# Swapping side chains on a nanobody against 4-carboxymuconolactone decarboxylase

The target is 4-carboxymuconolactone decarboxylase from Propionibacteriaceae.

Target sequence: MTNRINIHKTNKLGIAAVLGMEAYNRRGMDAGLKELVVLRASLLNDCRYCIAMHRRDATKRGETAERLDAVADWPQHRELFTPAEQVALEFTDAVTRIHGEESVPDELYDRVQAAFGEAGTGHLLLTIATINVWNRLAISTRMDPATLEP

Starting nanobody, numbered straight along the chain: DVQLVESGGGLVQPGGSLRLSCAASGRTSDILIMGWFRQAPGKEREFVVAIILNGFTVDAVSLEGRFTISRDNAKNTVYLQINSLRPEDTAVYYCASVDYVPFFKLDDEGAYDYWGQGTLVTVSS

Computed backbone of the complex, before any changes:
């Protein structure tokens, strides 16, 4: 068993700041869309704890197993997602894999803004950024999926 | 351990307002989140609103912003302000706190470690 910190205990104010971002994001984004986005980012980062949690939470909100399974390979299952969901998943991929200033091309950004508007683009960006923070924290401290409540 | 004591419940008229209080004692320096839940007769307990250590608040979207949480650090007390009261707001209101929260479950009652005994709010018809 690794002896890594429990960051929720060692750095409570820092965790509170991340929870503040989470609180802001809850009101700015459709809950169903958010669940697809956070699951996709977690899959890209291979955060096992996050994947298990987000699949469970999406299922509790009524999402189908078919659509959730398809998120891992969504470009090959485009018919299962609306045009807005496809744009959001594409944006999730680009922002999660961000490397250099061309990581989010103008063509993609323009489609995101057309689909979600100015405020909606910001909410989507903040949601993607926040889940990437959680992924990094969970992976780096080796959070155990077995501790997740059913 | 943390002890939570709610007060301020009672009978109110529709359209009125009420302020509930929750006084925390014990190991209060470890509290990360304090929140309010409610349970109407014959229904499951549901999330109302919470406040995070840094002052940010989270509320249930279905309650349309009529429920506001605030905190008085000097008194280790949180308040629930309920405005524009409706008969469907009749419920026992519970204060809850948690020292540790999984990253993604702020409104899940299973995440809360400490609970008060509740205070009854009745909105007359």
């Amino acid at each position: 068993m690794t002896n890594r910190i429990n960051i929720h205990k060692t750095n409570k104010l820092g965790i509170a700041a991340v929870l503040g971002m989470e609180a802001y994001n809850r009101r700015g984004m459709d809950a169903g869309l958010k669940e697809l986005v956070v699951l996709r980012a977690s899959l890209l980062n291979d955060c096992r704890y996050c994947i298990a949690m987000h699949r469970r939470d999406a299922t509790k909100r009524g999402e189908t197993a078919e659509r959730l399974d398809a998120v891992a390979d969504w470009p090959q299952h485009r018919e299962l997602f609306t045009p807005a969901e496809q744009v959001a998943l594409e944006f999730t991929d680009a922002v999660t894999r961000i490397h250099g200033e061309e990581s989010v091309p103008d063509e993609l950004y323009d489609r995101v803004q057309a689909a979600f508007g100015e405020a909606g683009t910001g909410h989507l960006l903040l949601t993607i950024a926040t889940i990437n923070v959680w992924n990094r924290l969970a992976i780096s401290t080796r959070m155990d999926p077995a501790t997740l409540e059913p | 351990d943390v002890q939570l004591v709610e007060s301020g419940g009672g009978l109110v008229q529709p359209g009125g307002s009420l302020r509930l209080s929750c006084a925390a004692s014990g190991r209060t320096s470890d509290i990360l989140i304090m929140g309010w839940f409610r349970q109407a007769p014959g229904k499951e307990r549901e999330f109302v609103v919470a406040i995070i250590l840094n002052g940010f608040t989270v509320d249930a979207v279905s309650l349309e912003g009529r429920f506001t949480i605030s905190r008085d650090n000097a008194k280790n007390t949180v308040y629930l302000q309920i405005n524009s009261l409706r008969p469907e707001d009749t419920a026992v209101y519970y204060c809850a706190s948690v020292d540790y929260v999984p990253f993604f479950k702020l409104d899940d009652e299973g995440a809360y470690d400490y609970w008060g005994q509740g205070t009854l709010v009745t909105v007359s018809s």

Every structure and effect described here comes from computer prediction rather than measurement.

## The CDR2 and CDR3 loops

Q: Does the F56Y, Y100D mutant bind better or worse than the starting design?

A: Neither; the prediction is about the same. Adding a hydroxyl in CDR2 and trading a CDR3 ring for an acid leaves the binder as it begins, without a reliable pose. The start remains the running best.

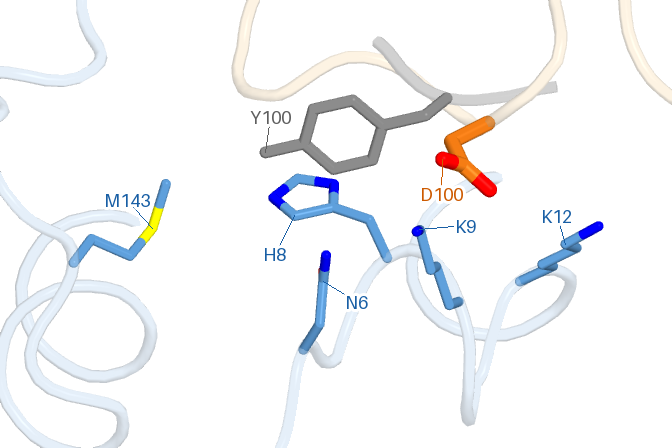
Y100D near the target's His8, Lys9 and Lys12, with the old side chain gray, the new one orange and target residues blue. In every panel, a dashed line is a polar contact in that particular model; the description keeps to bonds found in a majority of the models.

Q: Would you keep or drop Y100W with F103P?

A: Either way; predicted binding doesn't shift. One CDR3 ring grows and another gives way to proline, but there is still no settled placement from which to read contacts. The start stays.

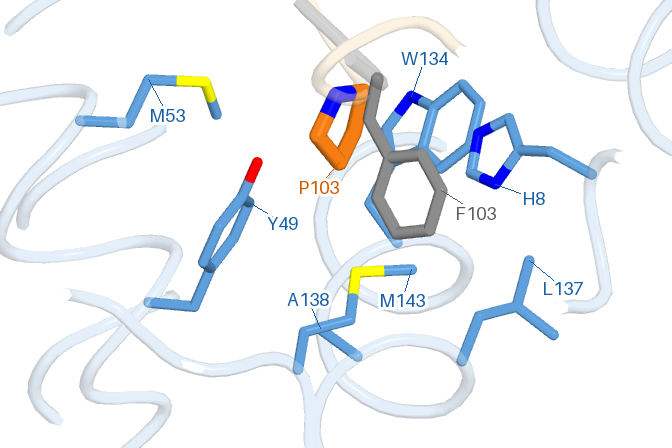
F103P with the target's Tyr49, Met53 and Trp134.

Q: Does I52F with T57L loosen the binder's hold?

A: Yes, the predicted hold is reduced. Both swaps add greasy bulk to CDR2, but with the pose uncertain before and after, contacts cannot say why. Both are dropped.

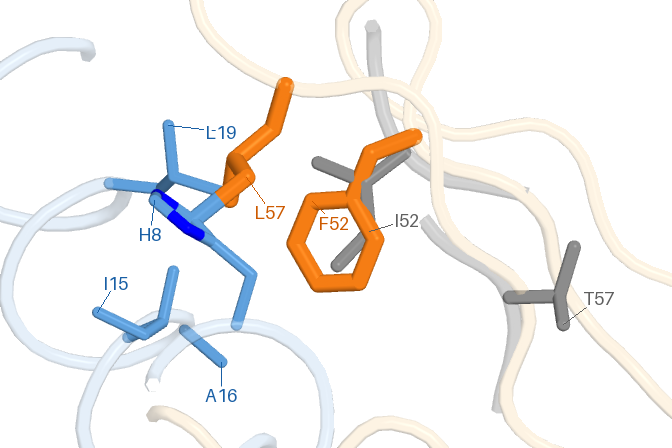
I52F and T57L near the target's Ile15, Ala16 and Leu19, with the old binder laid onto the new pose.

Q: True or false: F104D with L106I costs some binding.

A: False; predicted binding improves. A credible pose appears, in which CDR3's Asp104 forms a salt bridge with the target's Lys34, despite lying near the like-charged Glu35 and Asp57. The binder's Ile106 makes no consistent contact. The charge pair plausibly helps anchor the loop, though the swaps are not tested separately. This is the new running best.

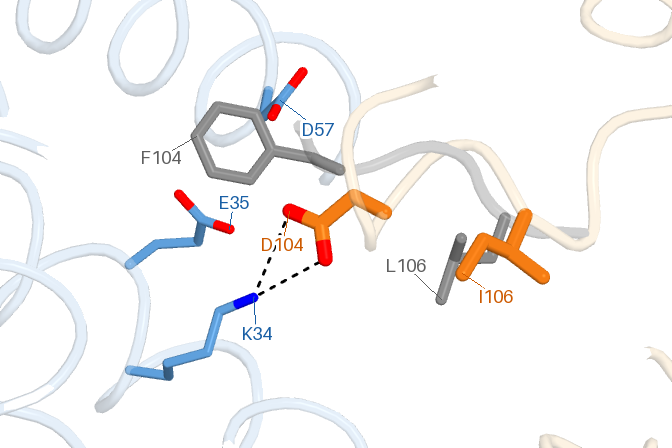
F104D and L106I with the target's Lys34, Glu35 and Asp57, the old binder laid onto the new pose.

## CDR1 and the middle of CDR3

Q: Is L32F with F103P affinity-enhancing, affinity-reducing or neutral?

A: Strongly affinity-reducing, by prediction. In the running best, CDR1's Leu32 rests against the target's Lys12, Ala16 and Leu19, while CDR3's Phe103 covers Leu19, Glu22, Ala23 and Arg26. The mutant has no dependable pose and is dropped. Proline removes a broad ring and constrains the backbone, which may matter now that there is an interface to lose.

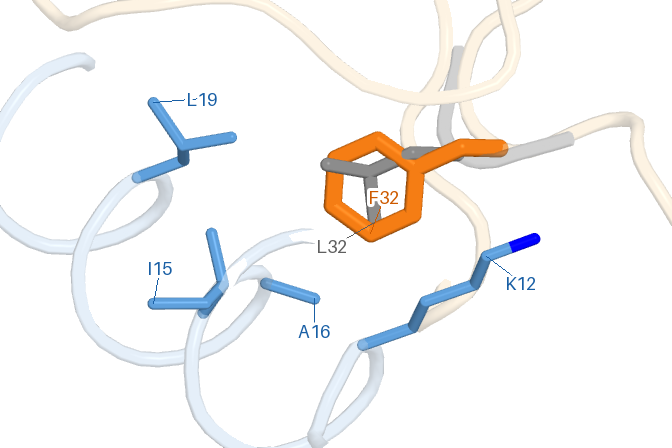
L32F with the target's Lys12, Ile15, Ala16 and Leu19.

Q: Does L32F with P102L bind better or worse than the running best?

A: Better, the prediction says. The binder's Phe32 touches the same residues as leucine, which points to F103P as the previous mutant's likely problem. Position 102 leaves the target's Met53 for His8 and Met143 as the pose shifts, and the binder's Phe103 now sits among Tyr49, Cys50, Met53 and Trp134.

Elsewhere, the binder's Asp30 loses its salt bridge to the target's Lys12, which gains a backbone hydrogen bond with the binder's Asp99. Replacing proline may free the loop to seat its hydrophobic side chains better. Both swaps join the running best.

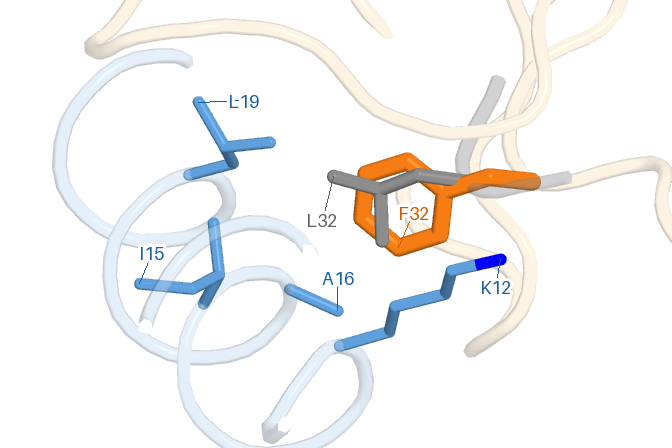
L32F beside the target's Lys12, Ala16 and Leu19.

## Along CDR3 and its neighboring loops

Q: Would you keep or drop D108Y with A111D?

A: Drop it; predicted binding suffers badly. Neither original CDR3 residue touches the target consistently. Tyr108 gains a hydrogen bond to the target's Lys60, Asp111 finds no partner, and the binder's Val58 leaves the target's Arg26. These changes don't explain so large a loss.

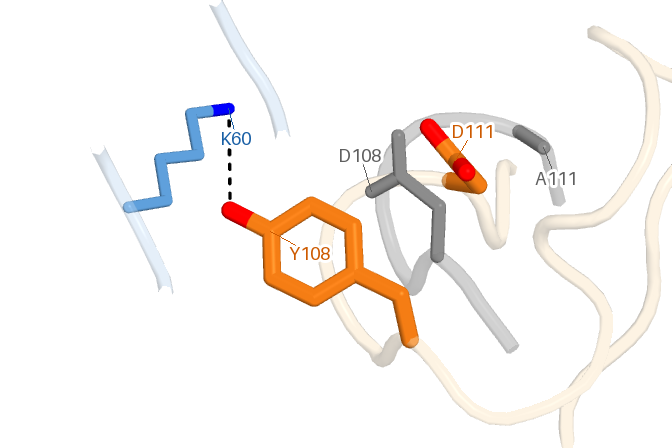
D108Y and A111D with the target's Lys60.

Q: Does V101N with L102Y weaken the hold?

A: Yes, the predicted hold is greatly reduced. Beforehand, the binder's Val101 grazes the target's His8 and Leu19, and Leu102 lies against His8 and Met143. Afterward, no convincing pose remains. A polar amide and a bulkier, hydroxyl-bearing ring may both suit this largely nonpolar surface poorly. Neither is kept.

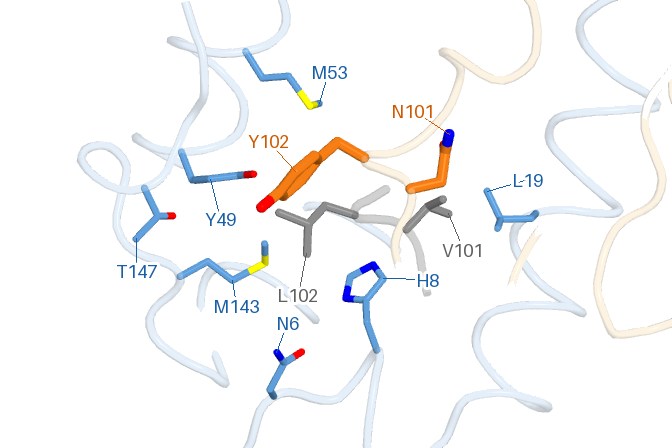
V101N and L102Y near the target's His8, Leu19 and Met143.

Q: True or false: L53I with Y100W costs some binding.

A: False; predicted binding is retained. In CDR2, Ile53 keeps contact with the target's Leu13 and adds Lys12. In CDR3, Trp100 keeps His8 but gives up Lys9. Other contacts come and go, including the loss of backbone hydrogen bonds at the binder's Asp99 and Phe103. These conservative swaps appear to break even, so the running best is unchanged.

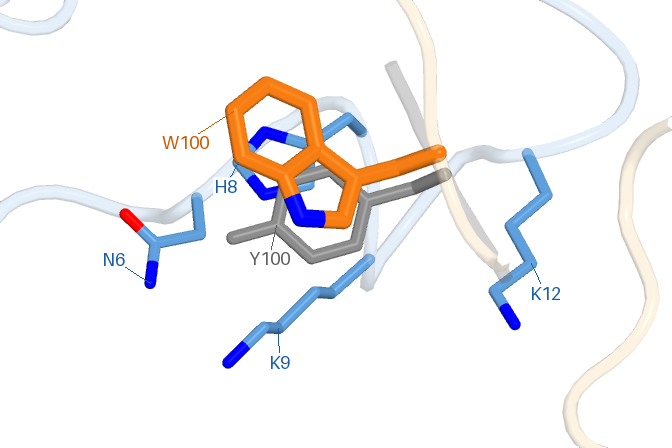
Y100W with the target's His8, Lys9 and Lys12.

Q: How would you classify T57I with F103T: enhancing, reducing or neutral?

A: Sharply reducing for predicted affinity. The binder's Thr57 only brushes the target's Ala23, whereas Phe103 nestles among His8, Tyr49, Cys50, Met53, Trp134 and Met143, with a backbone hydrogen bond to His8. Threonine is probably too small and polar to fill that pocket, although T57I may contribute. The pose becomes unreliable, and the mutant is discarded.

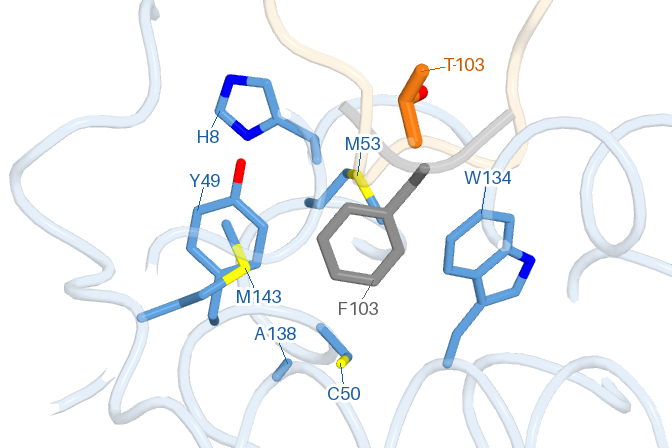
F103T among the target's Tyr49, Cys50, Met53 and Trp134.

Q: Is F32R with I33A better or worse than the running best?

A: Far worse in the prediction. The binder's Phe32 covers the target's Lys12, Ala16 and Leu19, so arginine would put a positive charge beside a lysine and a greasy patch. Ile33 has no steady contact, but shrinking it could disturb CDR1. No trustworthy pose survives, and both swaps are dropped.

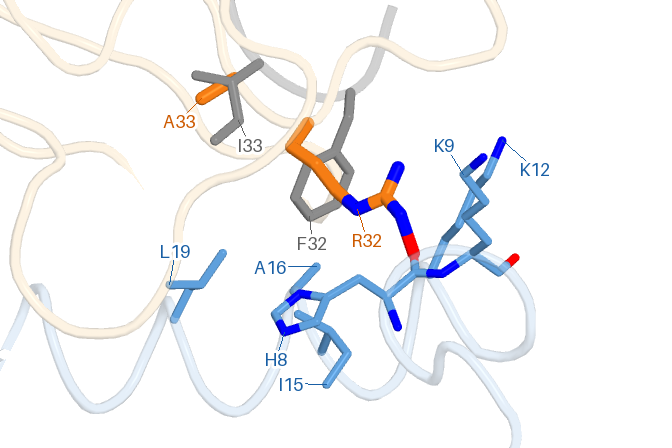
F32R and I33A near the target's Lys12, Ala16 and Leu19.

Q: Keep or drop Y100F with F103R?

A: Drop it; predicted binding falls steeply. The binder's Tyr100, against the target's His8 and Lys9, loses only a hydroxyl. Phe103, in the pocket by the target's Trp134, becomes charged, and the pose is no longer credible. Burying that charge seems the likelier problem, especially as position 100 has tolerated a different ring.

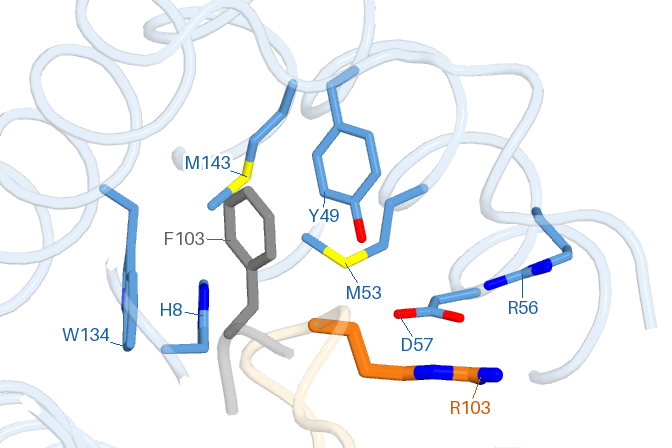
F103R with the target's Tyr49, Met53, Asp57 and Trp134.

## CDR2 and the flanks of CDR3

Q: Does F56W with D107E reduce the hold?

A: Yes, a weaker hold is predicted. The binder's Trp56 lies on the target's Gly20 just as phenylalanine does, and Glu107 preserves aspartate's salt bridge to the target's Arg26. Both side chains grow without finding new partners, and the contacts don't explain the decline. The running best stands.

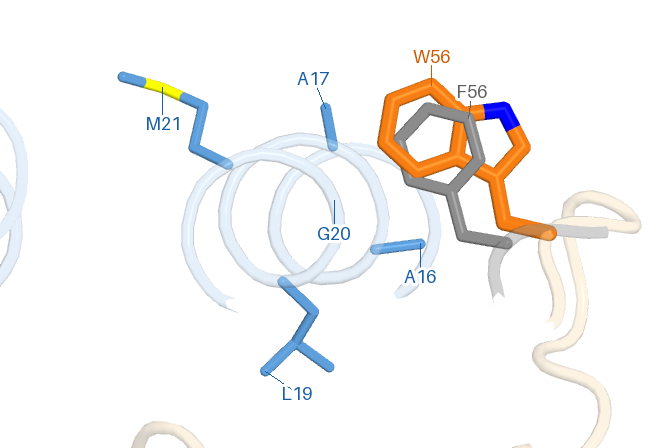
F56W near the target's Ala16, Leu19 and Gly20.

Q: True or false: F56L with D104Q costs some binding.

A: True, predicted binding drops. The binder's Leu56 still meets the target's Gly20. Gln104 stays against the target's Glu22, relieving a like-charge pairing but forfeiting the salt bridge to Lys34. The binder's Asn54 also loses its hydrogen bond to the target's Ala16 backbone. The salt bridge may be worth more than the repulsion it brings. Neither swap is kept.

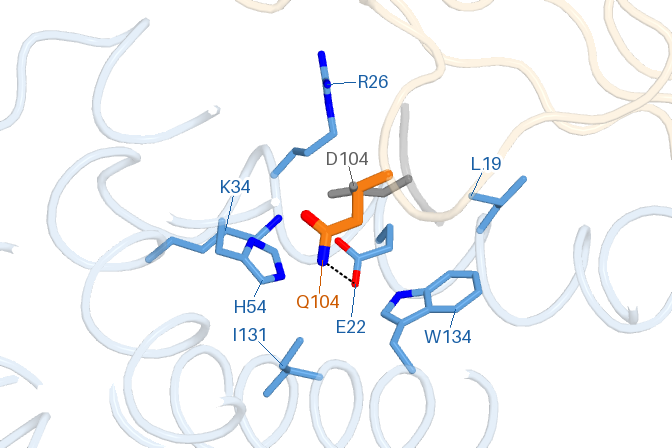
D104Q with the target's Glu22, Arg26 and Lys34.

Q: Is L53A with V101A enhancing, reducing or neutral?

A: Reducing, for predicted affinity. At the binder's position 53, alanine no longer reaches the target's Leu13. Ala101 trades light contact with the target's His8 and Leu19 for a backbone hydrogen bond to His8, while the binder's Phe103 loses its own. The binder's Asn54 and Val58 also lose contacts. Trimming both side chains probably sacrifices useful nonpolar packing, and the mutant is set aside.

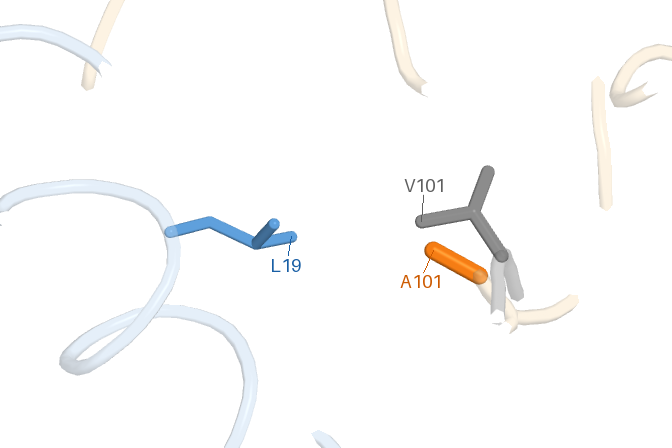
V101A beside the target's Leu19.

Q: Does F56T with I106Y bind better or worse than the running best?

A: Better, by prediction. The binder's small Thr56 only skims the target's Gly20, while position 106 moves from Leu19 to lay its new ring against Glu22 and Ala23. The binder's Leu53, Val61 and Val101 gain packing on the target's Lys12, Arg27 and Leu19 respectively, though Asn54 and Asp99 lose hydrogen bonds. Tyrosine may suit this partly polar stretch of helix, but neither swap can take sole credit. Both are kept.

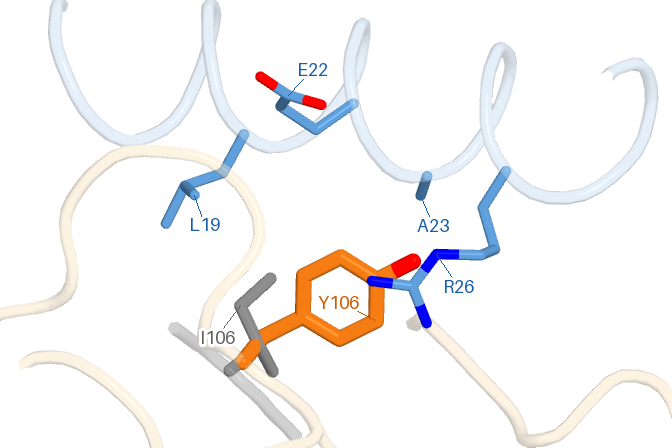
I106Y with the target's Leu19, Glu22, Ala23 and Arg26.

## What the target wants

That last mutant is the overall best, carrying L32F, F56T, P102L, F104D and L106Y relative to the start. Its predicted binding is far better than the start's, with moderate confidence in the interface.

Final sequence: DVQLVESGGGLVQPGGSLRLSCAASGRTSDIFIMGWFRQAPGKEREFVVAIILNGTTVDAVSLEGRFTISRDNAKNTVYLQINSLRPEDTAVYYCASVDYVLFDKYDDEGAYDYWGQGTLVTVSS

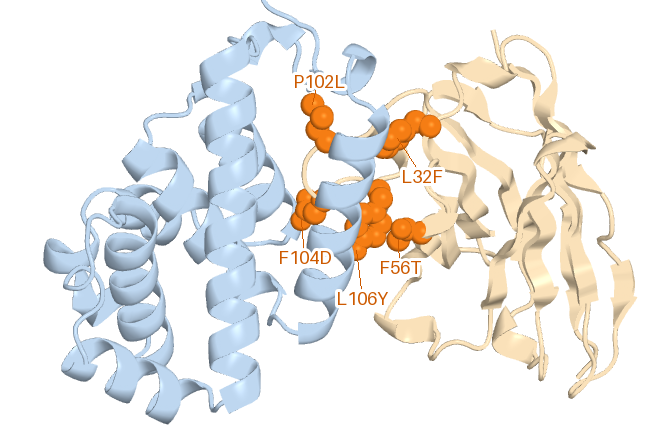
The final complex, with the target pale blue, the binder pale orange and side chains that differ from the start as orange spheres.

The predictions favor a hydrophobic center. The binder's Phe103 fills a pocket lined by the target's Tyr49, Cys50, Met53, Ile131 and Trp134, with Leu102 alongside on Ile15, Trp134 and Met143. The target's helix from Lys12 to Leu19 takes nonpolar side chains at binder positions 32, 52, 53 and 101, and His8 accepts a ring at position 100.

Around that center, they favor complementary charges. The binder's Asp104 pairs with the target's Arg26 and Lys34, Asp107 with Arg26, Asp59 with Arg27, and Lys105 with Asp57. The binder's Tyr106 covers the target's Glu22 and Ala23, and position 56 needs no large ring.

With the caution that every swap comes paired with another, the predictions argue against replacing the binder's Phe103, putting a positive charge at 32, adding polarity at 101 and 102, trimming 53 and 101, or neutralizing Asp104. Even positions without steady target contact, such as 108 and 111, are not necessarily free to change.